The target is a putative gamma-glutamylcyclotransferase.

Its sequence: MNRLFVYGTLCPNRENAHILGGIGGDWQKAFVRGTVHILDWGPDKGLPAIVLNQKDALVEGYLFSTEKLQENWQMLDDFEGFQYQRVQTEVHLDSGEKILAWTYVMKEQD

Our starting minibinder: PREFVRRYFDAAIKAVLRFAERNRGTRSFRRWQKMLLDALRRRDRRRIEDILVEHLEWDQLNERVFDQFMRLLEEERQ

The two are predicted to dock like this:
Amino acid sequence: MNRLFVYGTLCPNRENAHILGGIGGDWQKAFVRGTVHILDWGPDKGLPAIVLNQKDALVEGYLFSTEKLQENWQMLDDFEGFQYQRVQTEVHLDSGEKILAWTYVMKEQD
Amino acid sequence: PREFVRRYFDAAIKAVLRFAERNRGTRSFRRWQKMLLDALRRRDRRRIEDILVEHLEWDQLNERVFDQFMRLLEEERQ
């Protein structure tokens, strides 16, 4: 799957836009259902982390698409660190189309 | 924790900076590097200690990260 939904610092014109910019790909506005929390612990304290839920409101973000993601998932997983996990989810496009993409969500803790 | 940081203050600073450079691919470690460098520029001792304590506390949550950091810290203590 060659799609990544982002909603935080990896977005265009945000602090870490250069990470995906260095890979290169196509951008489009997109949405997922969930709730964005601000992490209140750990090394990523203060950063947004979504919890996906089909009953929640749409969260605006961006869909990044390129075949080059196939060779970059390990680097992206390393970049995001241990407080996030990568999952597949249904993404809503402006067209009304729904498509599967990867996204980084809040990692559950015991 | 804080007593450890105070006892090995200079070594801990150097170890965190070397650790962040070796792990610059991870967002949180780059964030800590920036925070530590800014606190050093401002000569804010309390802020430096807080950053170093947080680094130690969170590294313990990932065994590989913690072991790597502790090796760097021991090198700087020598």

Every structure and binding effect here is a computer prediction, not a measurement.

Carrying S28N, the binder is predicted to interact with the target more weakly than does the template, our best design at any given moment. In the binder's second helix, S28 rests against target P43. With asparagine, the model finds no reliable bound arrangement, so we can only guess that the larger side chain fits poorly. We keep serine.

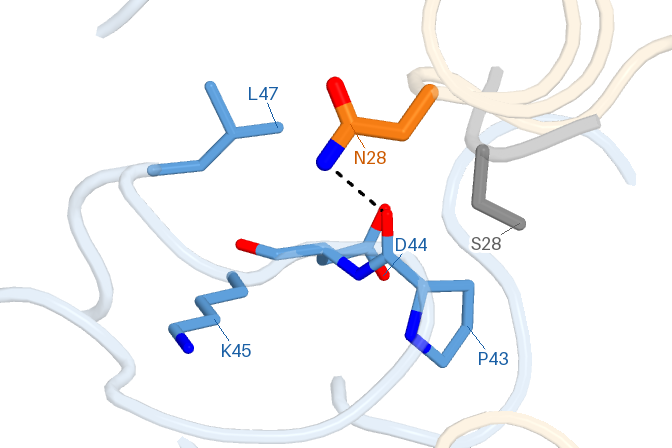
Binder substitution S28N, with the old side chain gray, the new one orange, and target P43, D44, K45 and L47 blue. The close-ups each come from a single predicted structure, whose polar contacts are dashed; the text goes by what most predictions agree on, which may be fewer bonds.

Our model suggests that W32M with V65S greatly enhances recognition of the target. In helix two, methionine takes over tryptophan's contact with target P43. In helix four, serine meets target F82, where valine had no lasting partner. Binder F29 also reaches F82, and binder R31 gains a salt bridge to target D44, although binder R27 loses some contact with target L47 and E80. We cannot divide the credit, and both substitutions enter the template.

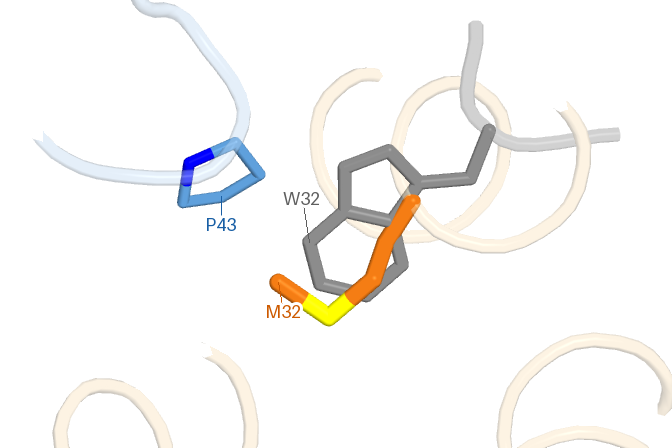
W32M beside target P43.

Given F19Q, the mutant is expected to fall far short of the template in binding. Binder F19, in helix one, has no stable contact with the target, yet the mutant cannot be placed with confidence. Perhaps the aromatic ring supports the binder's own fold in a way that polar glutamine cannot.

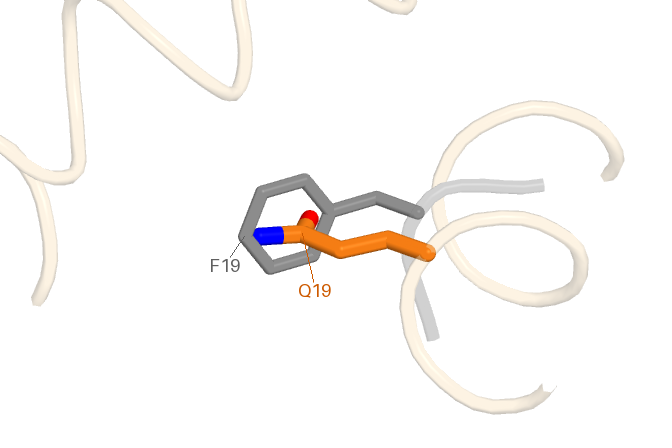
F19Q, with no target residue near enough to draw.

The T26S mutant's predicted grip is much looser than the template's. From a binder loop, threonine hydrogen-bonds to the backbone of target D78, whereas serine only grazes D78 and F79. Binder R27 recovers its earlier contacts, but binder F29 leaves target F82. Since serine also has a hydroxyl, threonine's methyl group may be what holds that hydroxyl in position.

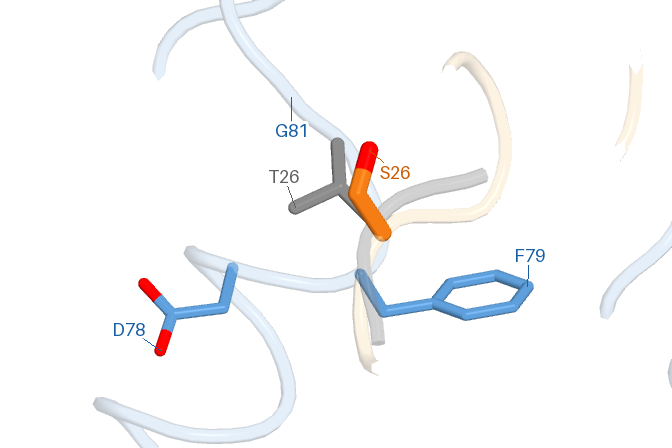
T26S near target D78, F79 and G81.

With T26S and M35P, the modelled complex seems far more loosely bound, and no convincing arrangement emerges. We again remove the threonine that bonds to target D78. Binder M35 only brushes target P43, but proline lacks a backbone amide hydrogen and could disrupt helix two. Its share is unclear, because T26S is already costly alone.

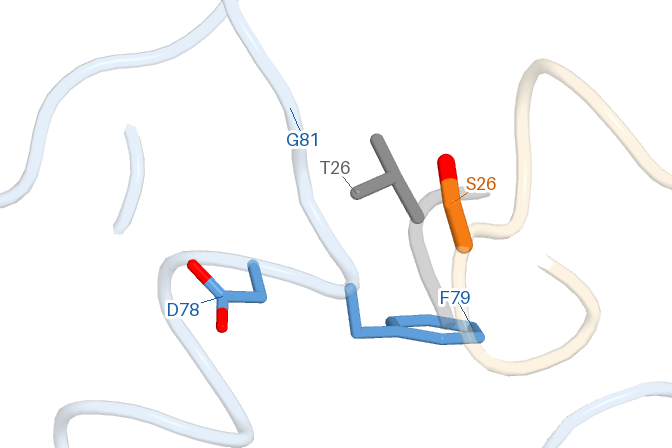
T26S in the double mutant, with target D78, F79 and G81.

Carrying R22E and M32W, the binder forms a much weaker predicted interaction than the template. Position 22, in helix one, has no steady target partner before or after, and tryptophan touches target P43 as methionine does. Elsewhere, binder W58 and N62 lose their packing against target Q83 and F82, respectively. Either the bulkier ring or the charge reversal could be responsible.

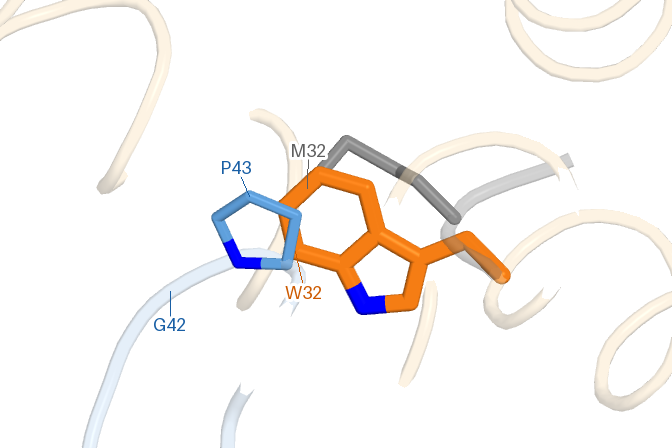
M32W beside target G42 and P43.

Our model suggests that D59I enhances recognition. This helix-three position only skims target F82 with either side chain, so direct contact doesn't explain the gain. Trading a charge for a hydrophobic group may shift how the binder sits: its S28 now hydrogen-bonds to target D44, its R27 meets target L47, and its E54 meets target W41. Binder F29 and W58 give up packing against target F82 and G42, respectively. D59I joins the template.

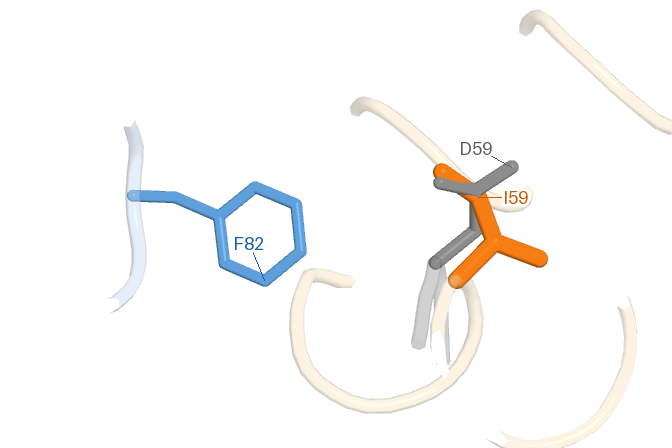
D59I near target F82.

Given F29V and M32Y, the mutant is expected to surpass the template in binding. Both lie in helix two. Valine drops phenylalanine's faint contact with target F82, while tyrosine keeps the contact with target P43, and aromatic rings often stack well on proline. Binder S65 settles against F82, though contacts with target L47, G42 and W41 are lost elsewhere. Neither substitution is tested alone, and we carry both forward.

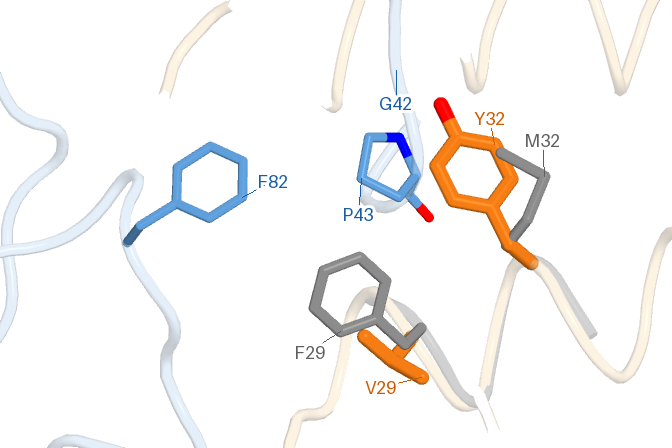
M32Y and F29V with target G42, P43 and F82.

The computed grip of the T26N and Y32W mutant is looser than before. Asparagine preserves the hydrogen bond to the backbone of target D78, and tryptophan covers target G42 as well as P43. These contacts don't account for the decline, so the template stays without our knowing which substitution hurts.

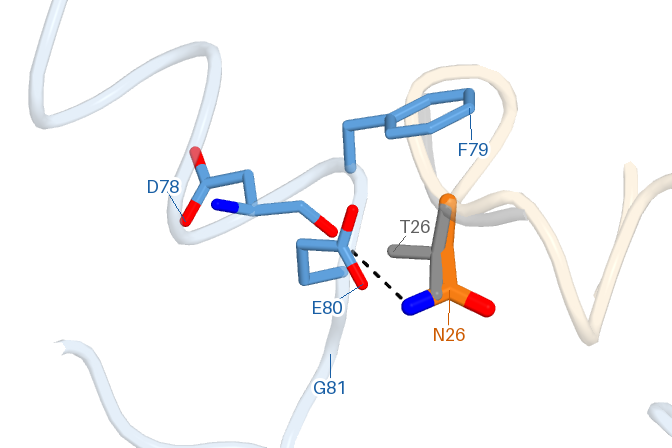
T26N near target D78, F79, E80 and G81.

With Y32R, the modelled complex seems about as tightly bound. Arginine still lies against target P43, presumably using its hydrocarbon stem, so a ring appears dispensable here. Binder M35, E54 and W58 pick up contacts along target W41 to P43, with no net benefit. The template retains tyrosine.

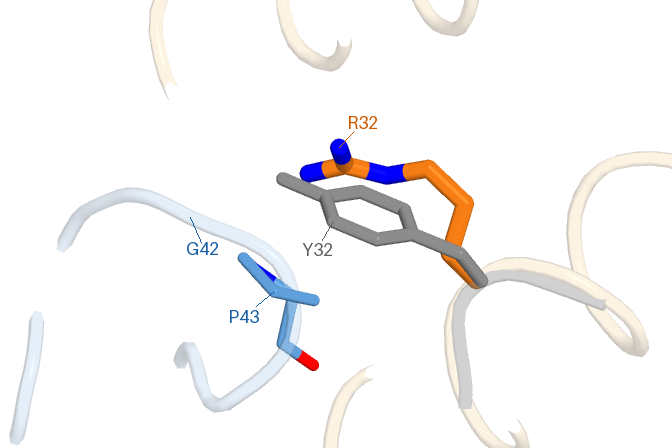
Y32R beside target G42 and P43.

Carrying T26A and S28W, the binder is predicted to interact far more weakly than the template. Both hydroxyls disappear, along with their hydrogen bonds to target D78 and D44. Tryptophan still touches target P43, but packing around target W41 and F82 is rearranged. The lost bonds and the added bulk are both plausible causes.

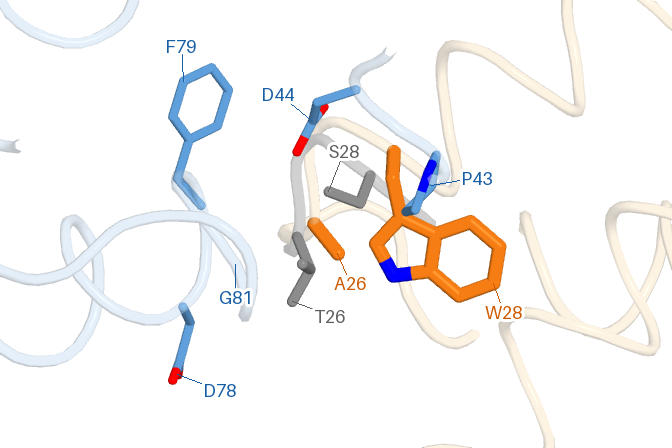
S28W and T26A with target P43, D44, D78, F79 and G81.

Our model suggests that G25L with R31P severely hinders recognition. Binder R31, in helix two, forms salt bridges with target E15 and D44, hydrogen-bonds to the backbone of target P43 and K45, and leans on D44 and L47. Proline offers only packing against P43 and may bend the helix. Binder loop position 25 hardly reaches the target either way, so losing arginine is the likelier cause.

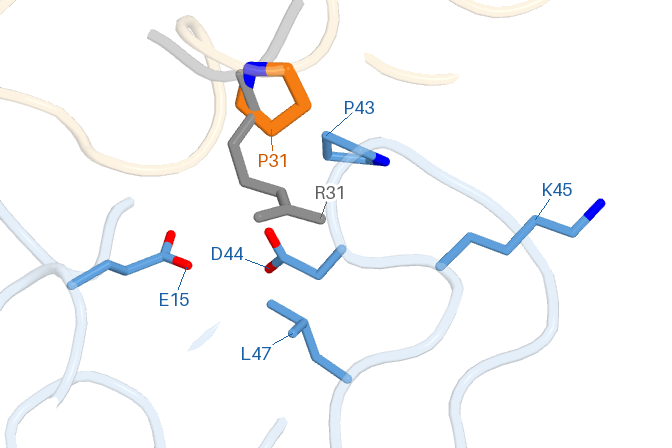
R31P among target E15, P43, D44, K45 and L47.

Given S28Y, the mutant is expected to fall short of the template in binding. Tyrosine reaches target F82 as well as P43, but forfeits serine's hydrogen bond to D44. Binder R31 and W58 also lose hydrogen bonds, to target K45 and Q83 respectively, even as W58 packs more widely. Extra packing apparently fails to repay the polar contacts that a large residue disturbs.

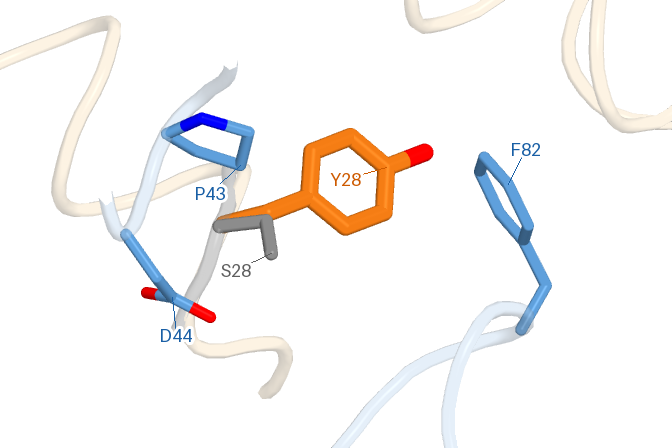
S28Y beside target P43, D44 and F82.

The predicted grip of the S28N and Y32A mutant is much looser than before. Asparagine stays against target P43 without bonding to D44, alanine scarcely reaches P43, and binder R31 loses its salt bridge to target E15. Position 32 may need a longer side chain, although S28N alone already hurts the starting design.

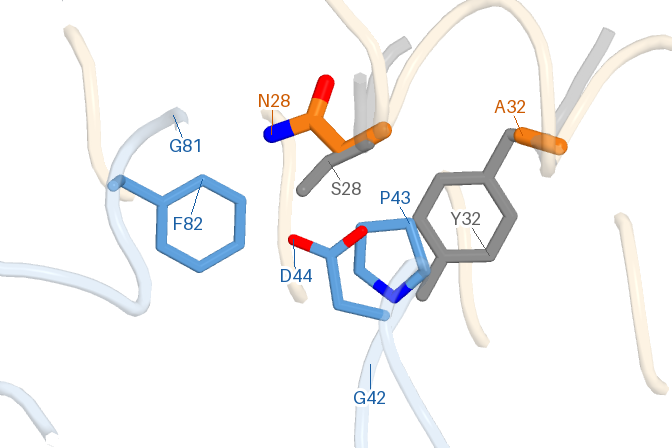
S28N and Y32A with target G42, P43, D44, G81 and F82.

With G25R and W58M, the modelled complex seems far more loosely bound. In the template, helix-three W58 packs against target P43 and F82 and hydrogen-bonds to Q83, while binder G25 just grazes target D78 and F79. The mutant has no dependable placement. Methionine lacks tryptophan's broad ring and hydrogen-bond donor, but replacing a flexible loop glycine could matter too.

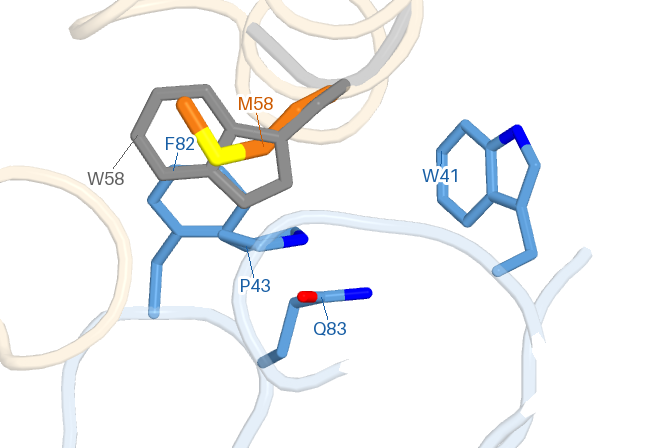
W58M laid onto the template's pose, with target W41, P43, F82 and Q83.

Carrying G25A and R31G, the binder forms a much weaker predicted interaction than the template. Alanine at position 25 brushes target D78 and F79 just as glycine does. Glycine at position 31, however, keeps none of arginine's contacts, including the salt bridges to target E15 and D44, and it may also loosen helix two. This again points to binder R31, although both mutants that remove it also replace G25.

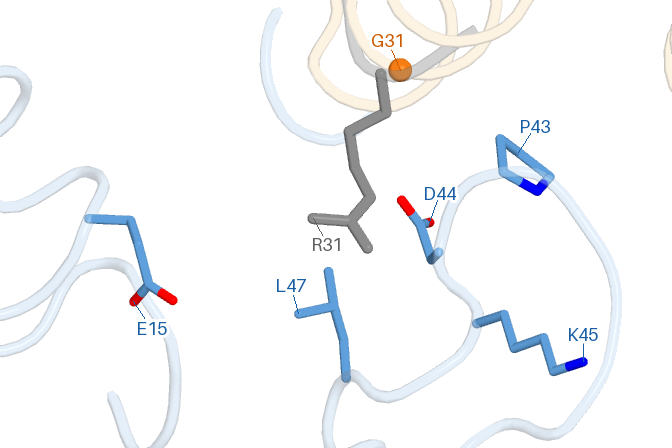
R31G among target E15, P43, D44, K45 and L47.

Our model suggests that R27E with E54L greatly hinders recognition of the target. Binder R27, in helix two, normally makes salt bridges with target D44 and E80, and binder E54, in helix three, rests on target W41 and G42. The model cannot settle on a bound arrangement for this mutant. Glutamate would plausibly repel both acidic partners, though E54L may contribute.

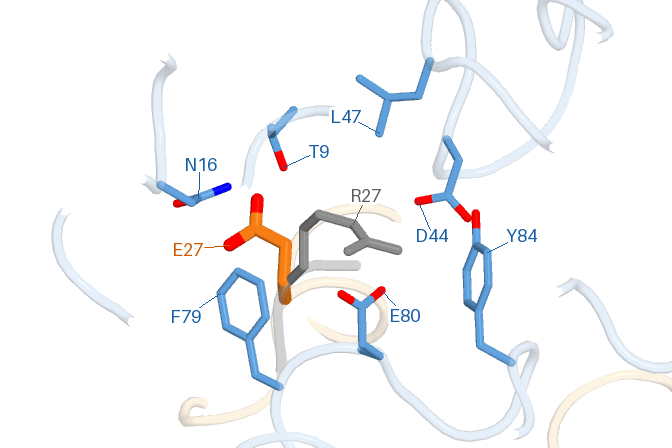
R27E among target residues including D44, L47, F79 and E80.

Our best design is therefore the template carrying F29V, W32Y, D59I and V65S. It is predicted to bind far better than the starting design, with a confidently modelled interface.

Its sequence: PREFVRRYFDAAIKAVLRFAERNRGTRSVRRYQKMLLDALRRRDRRRIEDILVEHLEWIQLNERSFDQFMRLLEEERQ

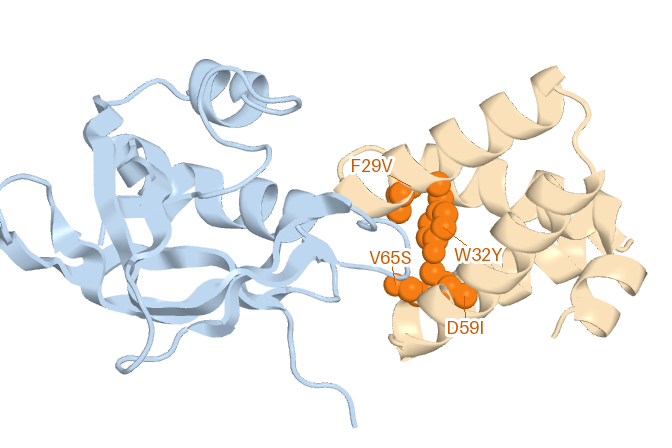
The whole final complex, with the target pale blue, the binder pale orange, and side chains that differ from the start as orange spheres.

So what does this target want? The predictions favor arginines at binder positions 27 and 31, facing the acidic target residues E15, D44 and E80. They favor threonine at binder position 26, bonding to the backbone of target D78, and a small serine at 28, bonding to target D44. At binder position 32, tyrosine and arginine serve about equally against target P43. Binder W58, together with E54, E57, L61, N62 and S65, covers the target surface around W41, P43 and F82, and isoleucine is preferred to aspartate at binder position 59 despite little direct contact.

The predictions argue against enlarging binder S28, trimming T26, or putting glutamine in place of F19. With less certainty, since these substitutions come in pairs, they also discourage removing either key arginine or W58, replacing G25, shrinking position 32 to alanine, and putting proline into helix two.